Editing a minibinder against a KANL3/Tex30 alpha/beta hydrolase-like domain-containing protein from Synechococcales

Target sequence: MGGRIASLLLDELHASTTVAAGVCLGYPFHPLGKPAQLRTHHLIDLSAPCLIFQGERDAMGRQDEVEVYSMSSAVTLQWIPDGDHSFSPRKRSGRTEEQNLCLAVQHVHSFLDSVCC

Starting binder sequence: GFTLEVVLVIRGNGGSFGSLFLRFSFSEDDDEIISKFSKLLKQLSKHFVIEKSQVKLLLRIFEVIIKVAKKKKKKKFSIIFVIPLAPKNKSQ

This is the structural model for those sequences.
């Protein structure tokens, strides 16, 4: 239920020409502990440009799970290295929280610059 | 002049919680716009768990949104901004 409302709102607002793009800070591809309950069907036909940042280790959609999903070409999926749900890397990864935040900010800037009208 | 509209979609781990519609005028300076967004995050923290790293990211991304919106010089620039926040007392 939850994932459907946000995606439906994005396409509705984009179709009315009131919204240029969507930016998602983590997408709940499935509920915690229920990886077979996918919330992806409306991402298959999404027409509005949509940037999704996802931590590689996000329990609601890990990289190894999501890479096999079907999604619209309007979706840009950017992986946050070793990131959990809050984009925080583990100490052993060699990455810092600041590096992950800077990466996300750089990608948002590029994405929004590329969106026309 | 110009307006920035942001639709915040707040999602819980097990469901959605709603949408917030924000409207900012570009006649305000950037510091005033950022201050208004920071105050919104403070109000949201009364009902949702918001980590320090999430606050930093949201503020930095919001600054980028403002910068790009002003660069585009449109009368209206609208972005849907989706934030997955866990409610503090959802089990009660």
């Amino acid at each position: 239920m939850g994932g459907r409302i946000a995606s439906l709102l994005l396409d509705e607002l984009h179709a009315s020409t009131t919204v240029a793009a969507g930016v998602c800070l983590g997408y709940p591809f499935h509920p915690l502990g229920k990886p077979a309950q996918l919330r992806t069907h409306h991402l298959i036909d999404l027409s509005a440009p949509c940037l999704i940042f996802q931590g590689e280790r996000d329990a609601m959609g890990r990289q190894d799970e999501v890479e096999v999903y079907s999604m619209s070409s309007a979706v840009t999926l950017q992986w946050i290295p070793d990131g959990d749900h809050s984009f925080s890397p583990r100490k052993r990864s060699g990455r810092t929280e600041e590096q992950n935040l800077c990466l996300a900010v750089q990608h948002v800037h590029s994405f929004l610059d590329s969106v026309c009208c | 002049g110009f307006t920035l509209e942001v639709v915040l979609v707040i999602r819980g781990n097990g469901g959605s919680f709603g949408s917030l519609f924000l409207r900012f005028s570009f006649s305000e300076d950037d510091d005033e716009i950022i201050s208004k967004f920071s105050k919104l995050l403070k109000q949201l923290s009364k009902h949702f768990v918001i980590e320090k790293s999430q606050v930093k990211l949201l503020l930095r991304i919001f600054e980028v949104i403002i910068k790009v919106a002003k660069k585009k010089k449109k009368k209206k620039f609208s972005i849907i901004f989706v934030i997955p926040l866990a409610p503090k007392n959802k089990s009660q």

All structures and binding outcomes here are computed from models of the target and binder together, and none is measured.

1. What do S35K and S78L do to the starting binder? Ser35 has no steady target contact, while Ser78, in strand 3, meets the target's Thr18, Val19 and Ala20. Result: Predicted binding is improved, and this candidate becomes the working design. Leu78 rests against target Ala20 and forms backbone hydrogen bonds with Val19 and Ala21. Lys35 makes no steady contact, so better strand pairing is the likelier explanation.

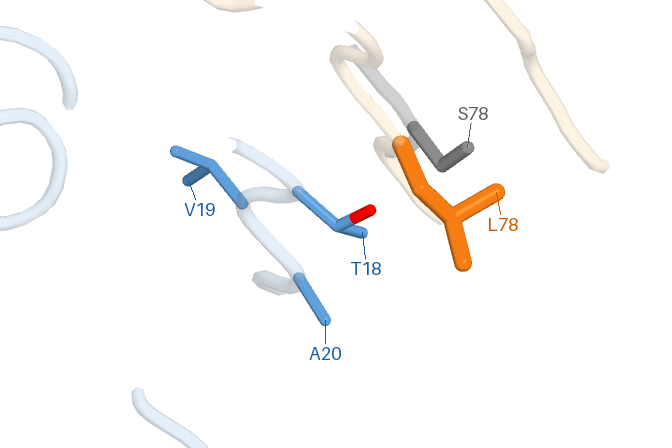
S78L beside target Thr18, Val19 and Ala20, with the old side chain gray, the new one orange and target residues blue. These views use one predicted model apiece and draw its polar contacts as dashes; the discussion ignores those that don't recur across predictions.

2. Binder Glu51 hydrogen-bonds to target Ser86, and Ile80 pairs with the backbone of target Ala21 and Val23. How do E51D and I80A fare? Result: Predicted binding is essentially unchanged, and the working design stays. Asp51 only grazes Ser86, but Ala80 keeps its pairing, suggesting that the backbone matters more than the side chain there.

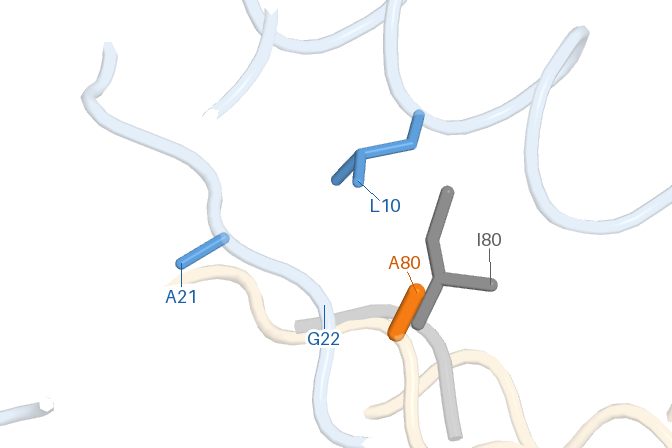
I80A near target Leu10, Ala21 and Gly22.

3. What follows from G12N, F77W and P84A? Binder Gly12 has no steady contact, Phe77 touches target Val19 and Cys116, and Pro84 touches target His85. Result: Computed binding stays about level, and the edits are not kept. Trp77 reaches the same partners, Asn12 finds none, and Ala84 only brushes His85 and Leu25. These positions appear to tolerate some variation.

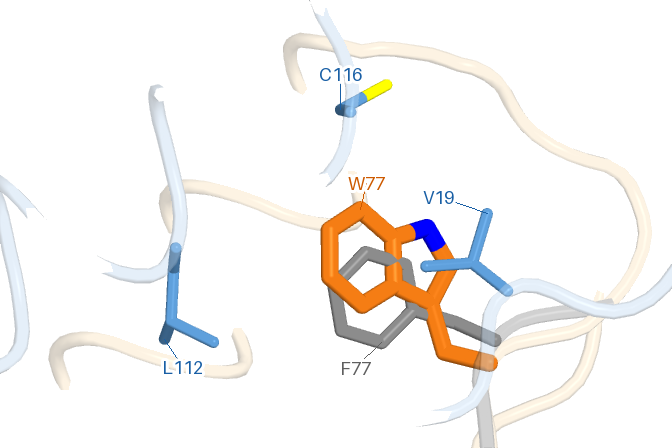
F77W with target Val19, Leu112 and Cys116.

4. Leu57, in binder helix 2, lies against target Leu25, Phe87 and Leu101. Phe77 meets target Val19 and Cys116, and Phe81 meets target Val23. What happens with L57I, F77H and F81A? Result: The candidate is predicted to bind much more weakly and is dropped. Ile57 keeps its partners, but His77 loses Val19 and Ala81 hardly reaches Val23. Lost nonpolar contact along strand 3 may be responsible.

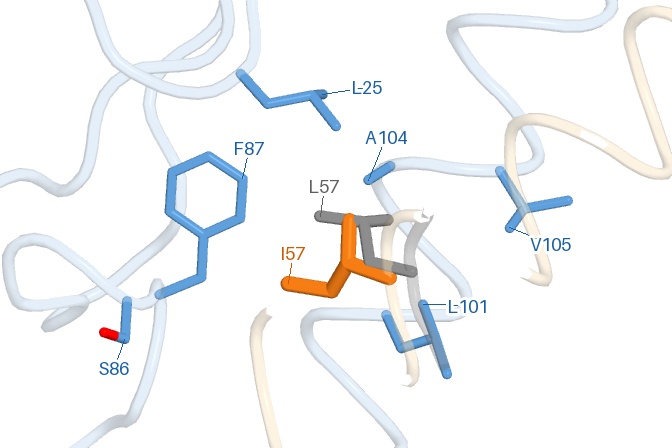
L57I among target Leu25, Phe87 and Leu101.

5. How do K76E, L78Y and V82I compare with the working design? Binder Lys76 touches target Thr18 and pairs with Val19, while Leu78 and Val82 pair further along that target strand and touch Ala20 and Cys24, respectively. Result: Computed binding goes down, so none is kept. Tyr78 and Ile82 add contacts, but Glu76 loses its backbone bond to Val19. Fraying at this end of the pairing could outweigh the additions.

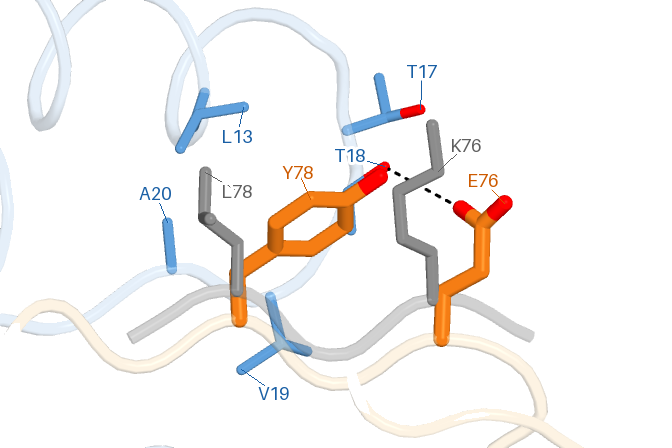
L78Y and K76E near target Leu13, Thr18, Val19 and Ala20.

6. In binder helix 2, Arg60 forms a salt bridge with target Glu98 and touches Val105, while Ile61 contacts target Leu25 and Val108. What do R60H and I61A do? Result: The calculation strongly disfavors the pair, which is discarded. His60 touches Leu101 and Val105 but makes no salt bridge, and Ala61 no longer reaches Leu25. Lost charge pairing and a hydrophobic gap may both contribute.

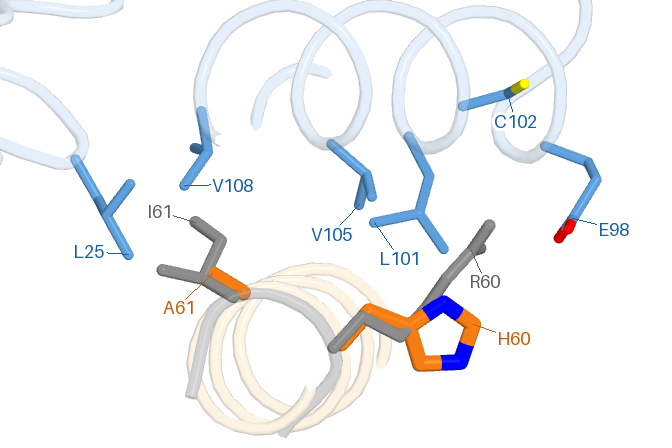
R60H and I61A facing target Leu25, Glu98, Val105 and Val108.

7. What is the effect of S53R, K56R and I79V? Binder Ser53 touches target Glu97, Lys56 bridges to target Glu98 and touches Leu101, and Ile79 skims target Ala21, Val23 and Leu112. Result: The candidate is predicted to bind more tightly and becomes the working design. Arg53 forms a salt bridge with Glu97 and a hydrogen bond with target Ser88, while Arg56 and Val79 make only faint contact. Binder Lys71 also gains a bridge to target Asp113, so better charge pairing plausibly helps.

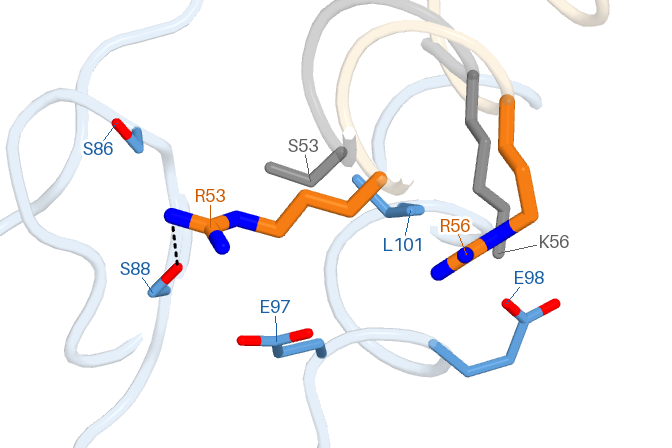
S53R and K56R near target Ser88, Glu97, Glu98 and Leu101.

8. Neither Thr3 in binder strand 1 nor Ser19 in strand 2 has a steady target contact. Do T3N and S19R matter? Result: Computed binding goes up, and both edits are carried forward. Asn3 stays uninvolved, Arg19 just brushes target Ile5, and binder Arg60 picks up target Leu101. These small changes do not clearly explain the gain.

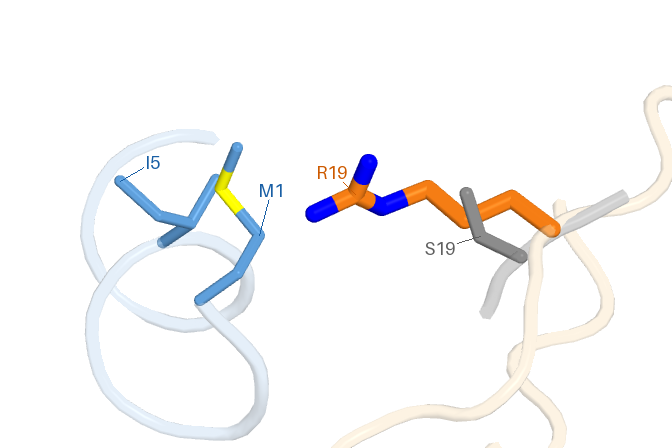
S19R near target Met1 and Ile5.

9. Binder Arg19 grazes target Ile5, and Arg60 bridges to target Glu98 while lying against Leu101 and Val105. How do R19I and R60E fare? Result: Predicted binding is greatly reduced, and the working design stands. Ile19 still grazes Ile5, but Glu60 loses the bridge and most of its nonpolar contact. Placing a negative charge near Glu98 is the likely cost.

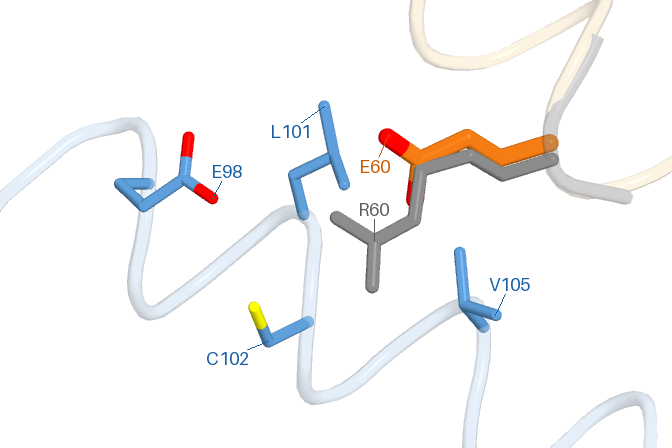
R60E opposite target Glu98, Leu101 and Val105.

10. What comes of F77K with F81A? Binder Phe77 rests on target Val19, and Phe81 on target Val23 and Leu25. Result: The calculation disfavors this candidate, and it is set aside. The binder shifts position, Lys77 only skims Thr18 and Val19, and Ala81 has just a backbone bond to Val23. Removing the rings may unsettle strand 3, though their effects are not separated here.

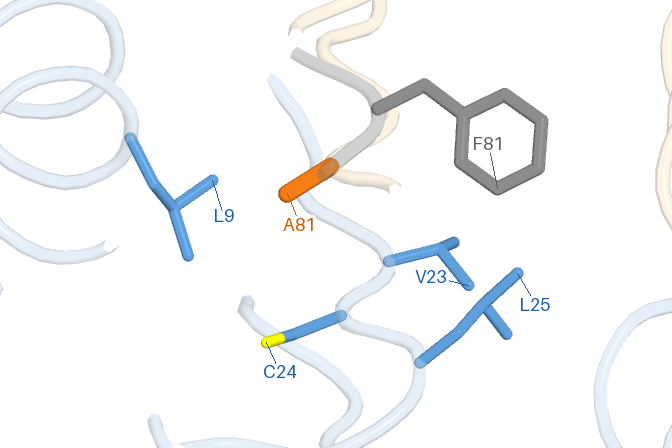
F81A beside target Val23, Cys24 and Leu25.

11. Binder Arg11 hydrogen-bonds to the backbone of target Leu25 and Gly26 and touches Pro28. Leu58 grazes target Leu25, Phe77 touches target Val19, and Leu78 meets target Leu13 and Ala20. What do R11L, L58F, F77K and L78V do together? Result: Predicted binding is improved, giving a new working design. Leu11 lies against target Tyr27 and Pro28, Phe58 against Leu25, Lys77 against Cys116, and Val78 against Thr18 with its backbone pairing intact. Fuller hydrophobic contact around Leu25 may help. Since Lys77 is accommodated here, F81A becomes the likelier cause of candidate 10's decline.

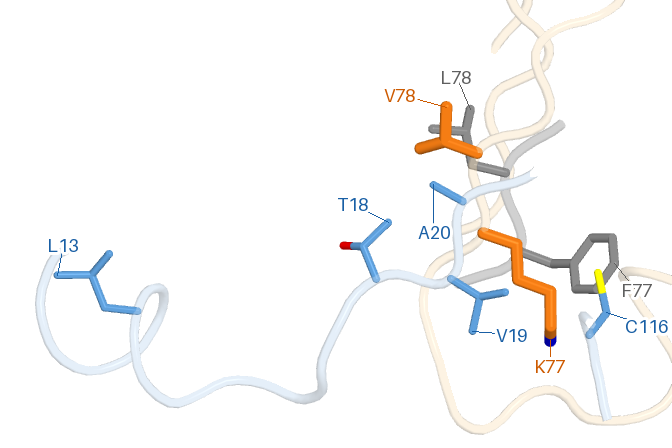
L78V and F77K near target Thr18, Val19, Ala20 and Cys116.

12. How does the binder respond to K76G and V82F? Lys76 touches target Thr18 and pairs with Val19, while Val82 pairs with target Val23 and Leu25 and touches Cys24. Result: It is predicted to bind more weakly, so the edits are dropped. Phe82 keeps the same partners, but Gly76 trades the Val19 pairing for a bond to Thr18, and binder Lys71 loses target Asp113. Flexible glycine may loosen this region.

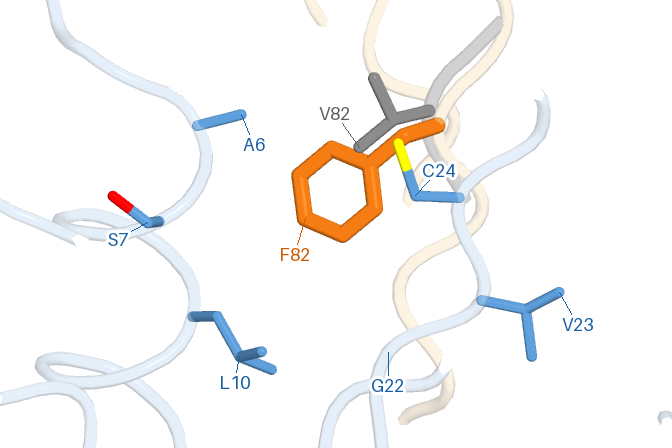
V82F near target Ala6, Leu10, Val23 and Cys24.

13. Binder Lys71 bridges to target Asp113, Ile80 pairs with target Ala21 and Val23, and Phe81 covers target Val23 and Leu25. What follows from K71R, I80L and F81A? Result: Computed binding goes down, and the candidate is not adopted. Arg71 keeps the bridge and adds a hydrogen bond to target His109, but Leu80 and Ala81 only graze Val23. Weakened strand contact probably dominates.

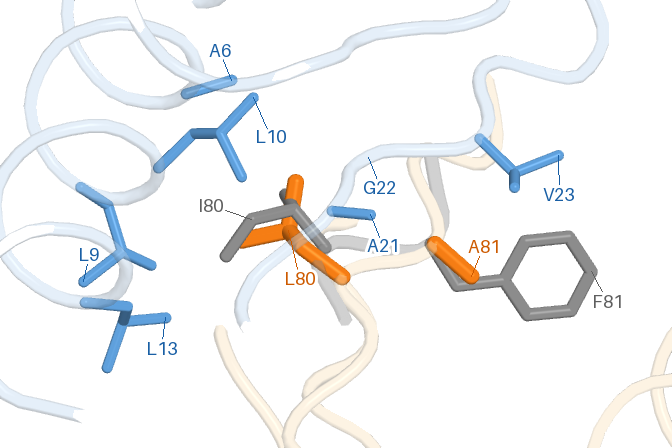
I80L and F81A along target Ala21, Gly22 and Val23.

14. What about F58D with K71H? Binder Phe58 sits against target Leu25, and Lys71 forms a salt bridge with target Asp113. Result: Predicted binding falls sharply, and the working design is retained. The model cannot place the binder reliably, so the new contacts are unknown. Aspartate would suit a leucine neighbor poorly, and mostly neutral histidine would be a weak partner for Asp113.

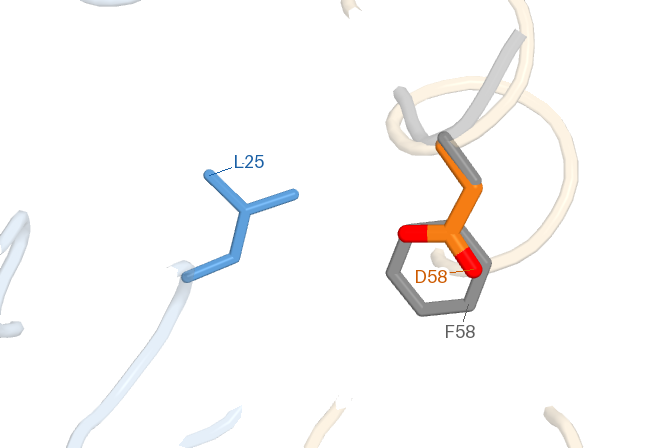
F58D next to target Leu25.

15. Binder Arg53 engages target Glu97 and Ser88, and Ile65 touches target Leu112. How do R53Y and I65Y fare? Result: The candidate is strongly disfavored by the calculation and is discarded. The binder moves on the target, with Tyr53 hydrogen-bonding to Ser86 instead and Tyr65 still on Leu112. The missing salt bridge, extra bulk at position 65, or both could displace the helix.

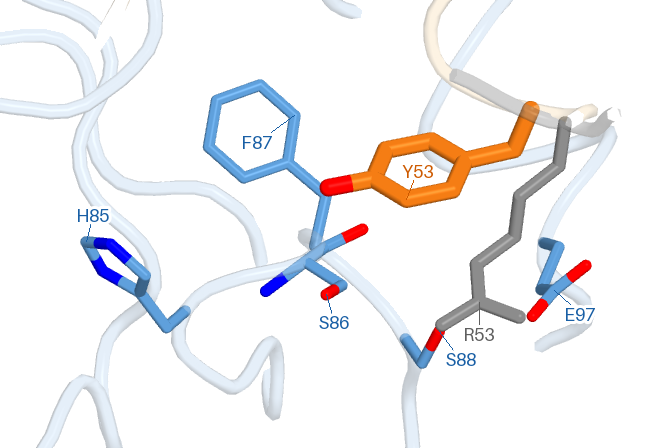
R53Y near target Ser86, Ser88 and Glu97.

16. What is the effect of V68L, K71F, K75H and F81L? Binder Val68 touches target His109, Leu112 and Asp113, Lys71 bridges to Asp113, Lys75 touches target Val19, and Phe81 meets target Val23 and Leu25. Result: The candidate is predicted to bind far more weakly and is not kept. Leu81 retains its partners, but Leu68 and Phe71 lose Asp113, His75 hardly reaches Val19, and binder Lys76 comes unpaired. The helix end and adjoining loop probably lose their hold.

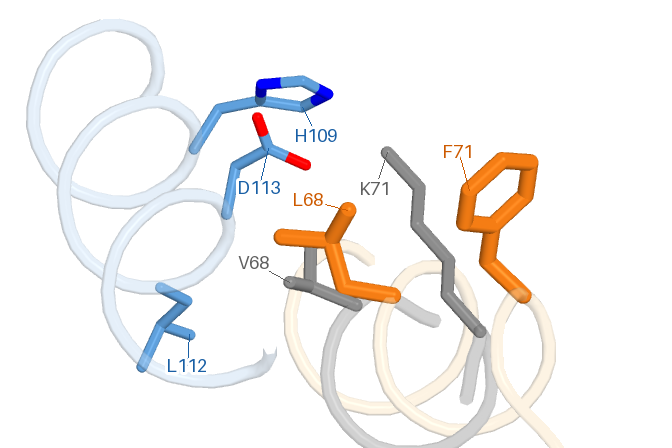
V68L and K71F facing target His109, Leu112 and Asp113.

The best design overall is candidate 11, which combines the edits kept from candidates 1, 7, 8 and 11. It is predicted to bind far more tightly than the starting binder, with a confidently modeled interface.

Final binder sequence: GFNLEVVLVILGNGGSFGRLFLRFSFSEDDDEIIKKFSKLLKQLSKHFVIEKRQVRLFLRIFEVIIKVAKKKKKKKKVVIFVIPLAPKNKSQ

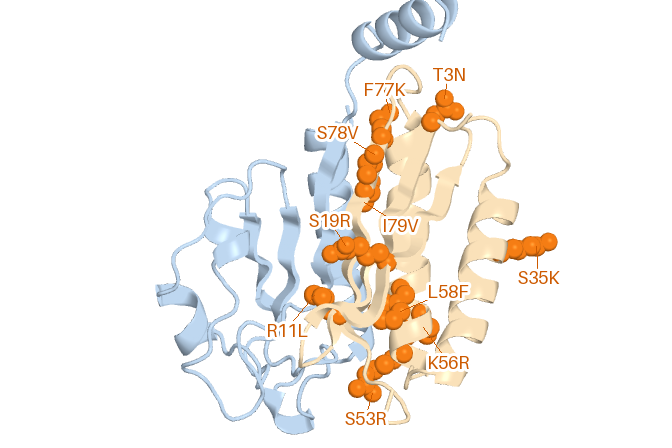
The final complex, with the target pale blue, the binder pale orange and side chains that differ from the start as orange spheres.

For this target, the predictions favor a binder that pairs a strand with target Val19 through Leu25 and lays a helix along target Glu97 through Asp113. Binder positions 76, 78, 80 and 82 supply the backbone pairing. Leucine or valine suits 78, and a large hydrophobic side chain at 81 covers target Val23 and Leu25. Positions 77 and 80 appear more forgiving.

On the binder helix, the favored pattern is nonpolar side chains at 57, 58, 61, 64, 65 and 68, facing target Leu25, Leu101, Val108 and Leu112. Positive residues at 53, 56, 60 and 71 flank them, near target Glu97, Glu98 and Asp113. Binder Leu11 adds contact with target Tyr27 and Pro28.

The calculations argue against alanine at binder positions 61 or 81, acidic residues at 58 or 60, replacing Lys76 with glutamate or glycine, and losing the positive charge at 53, 60 or 71. Each of these changes came alongside other edits, so its individual cost remains an inference.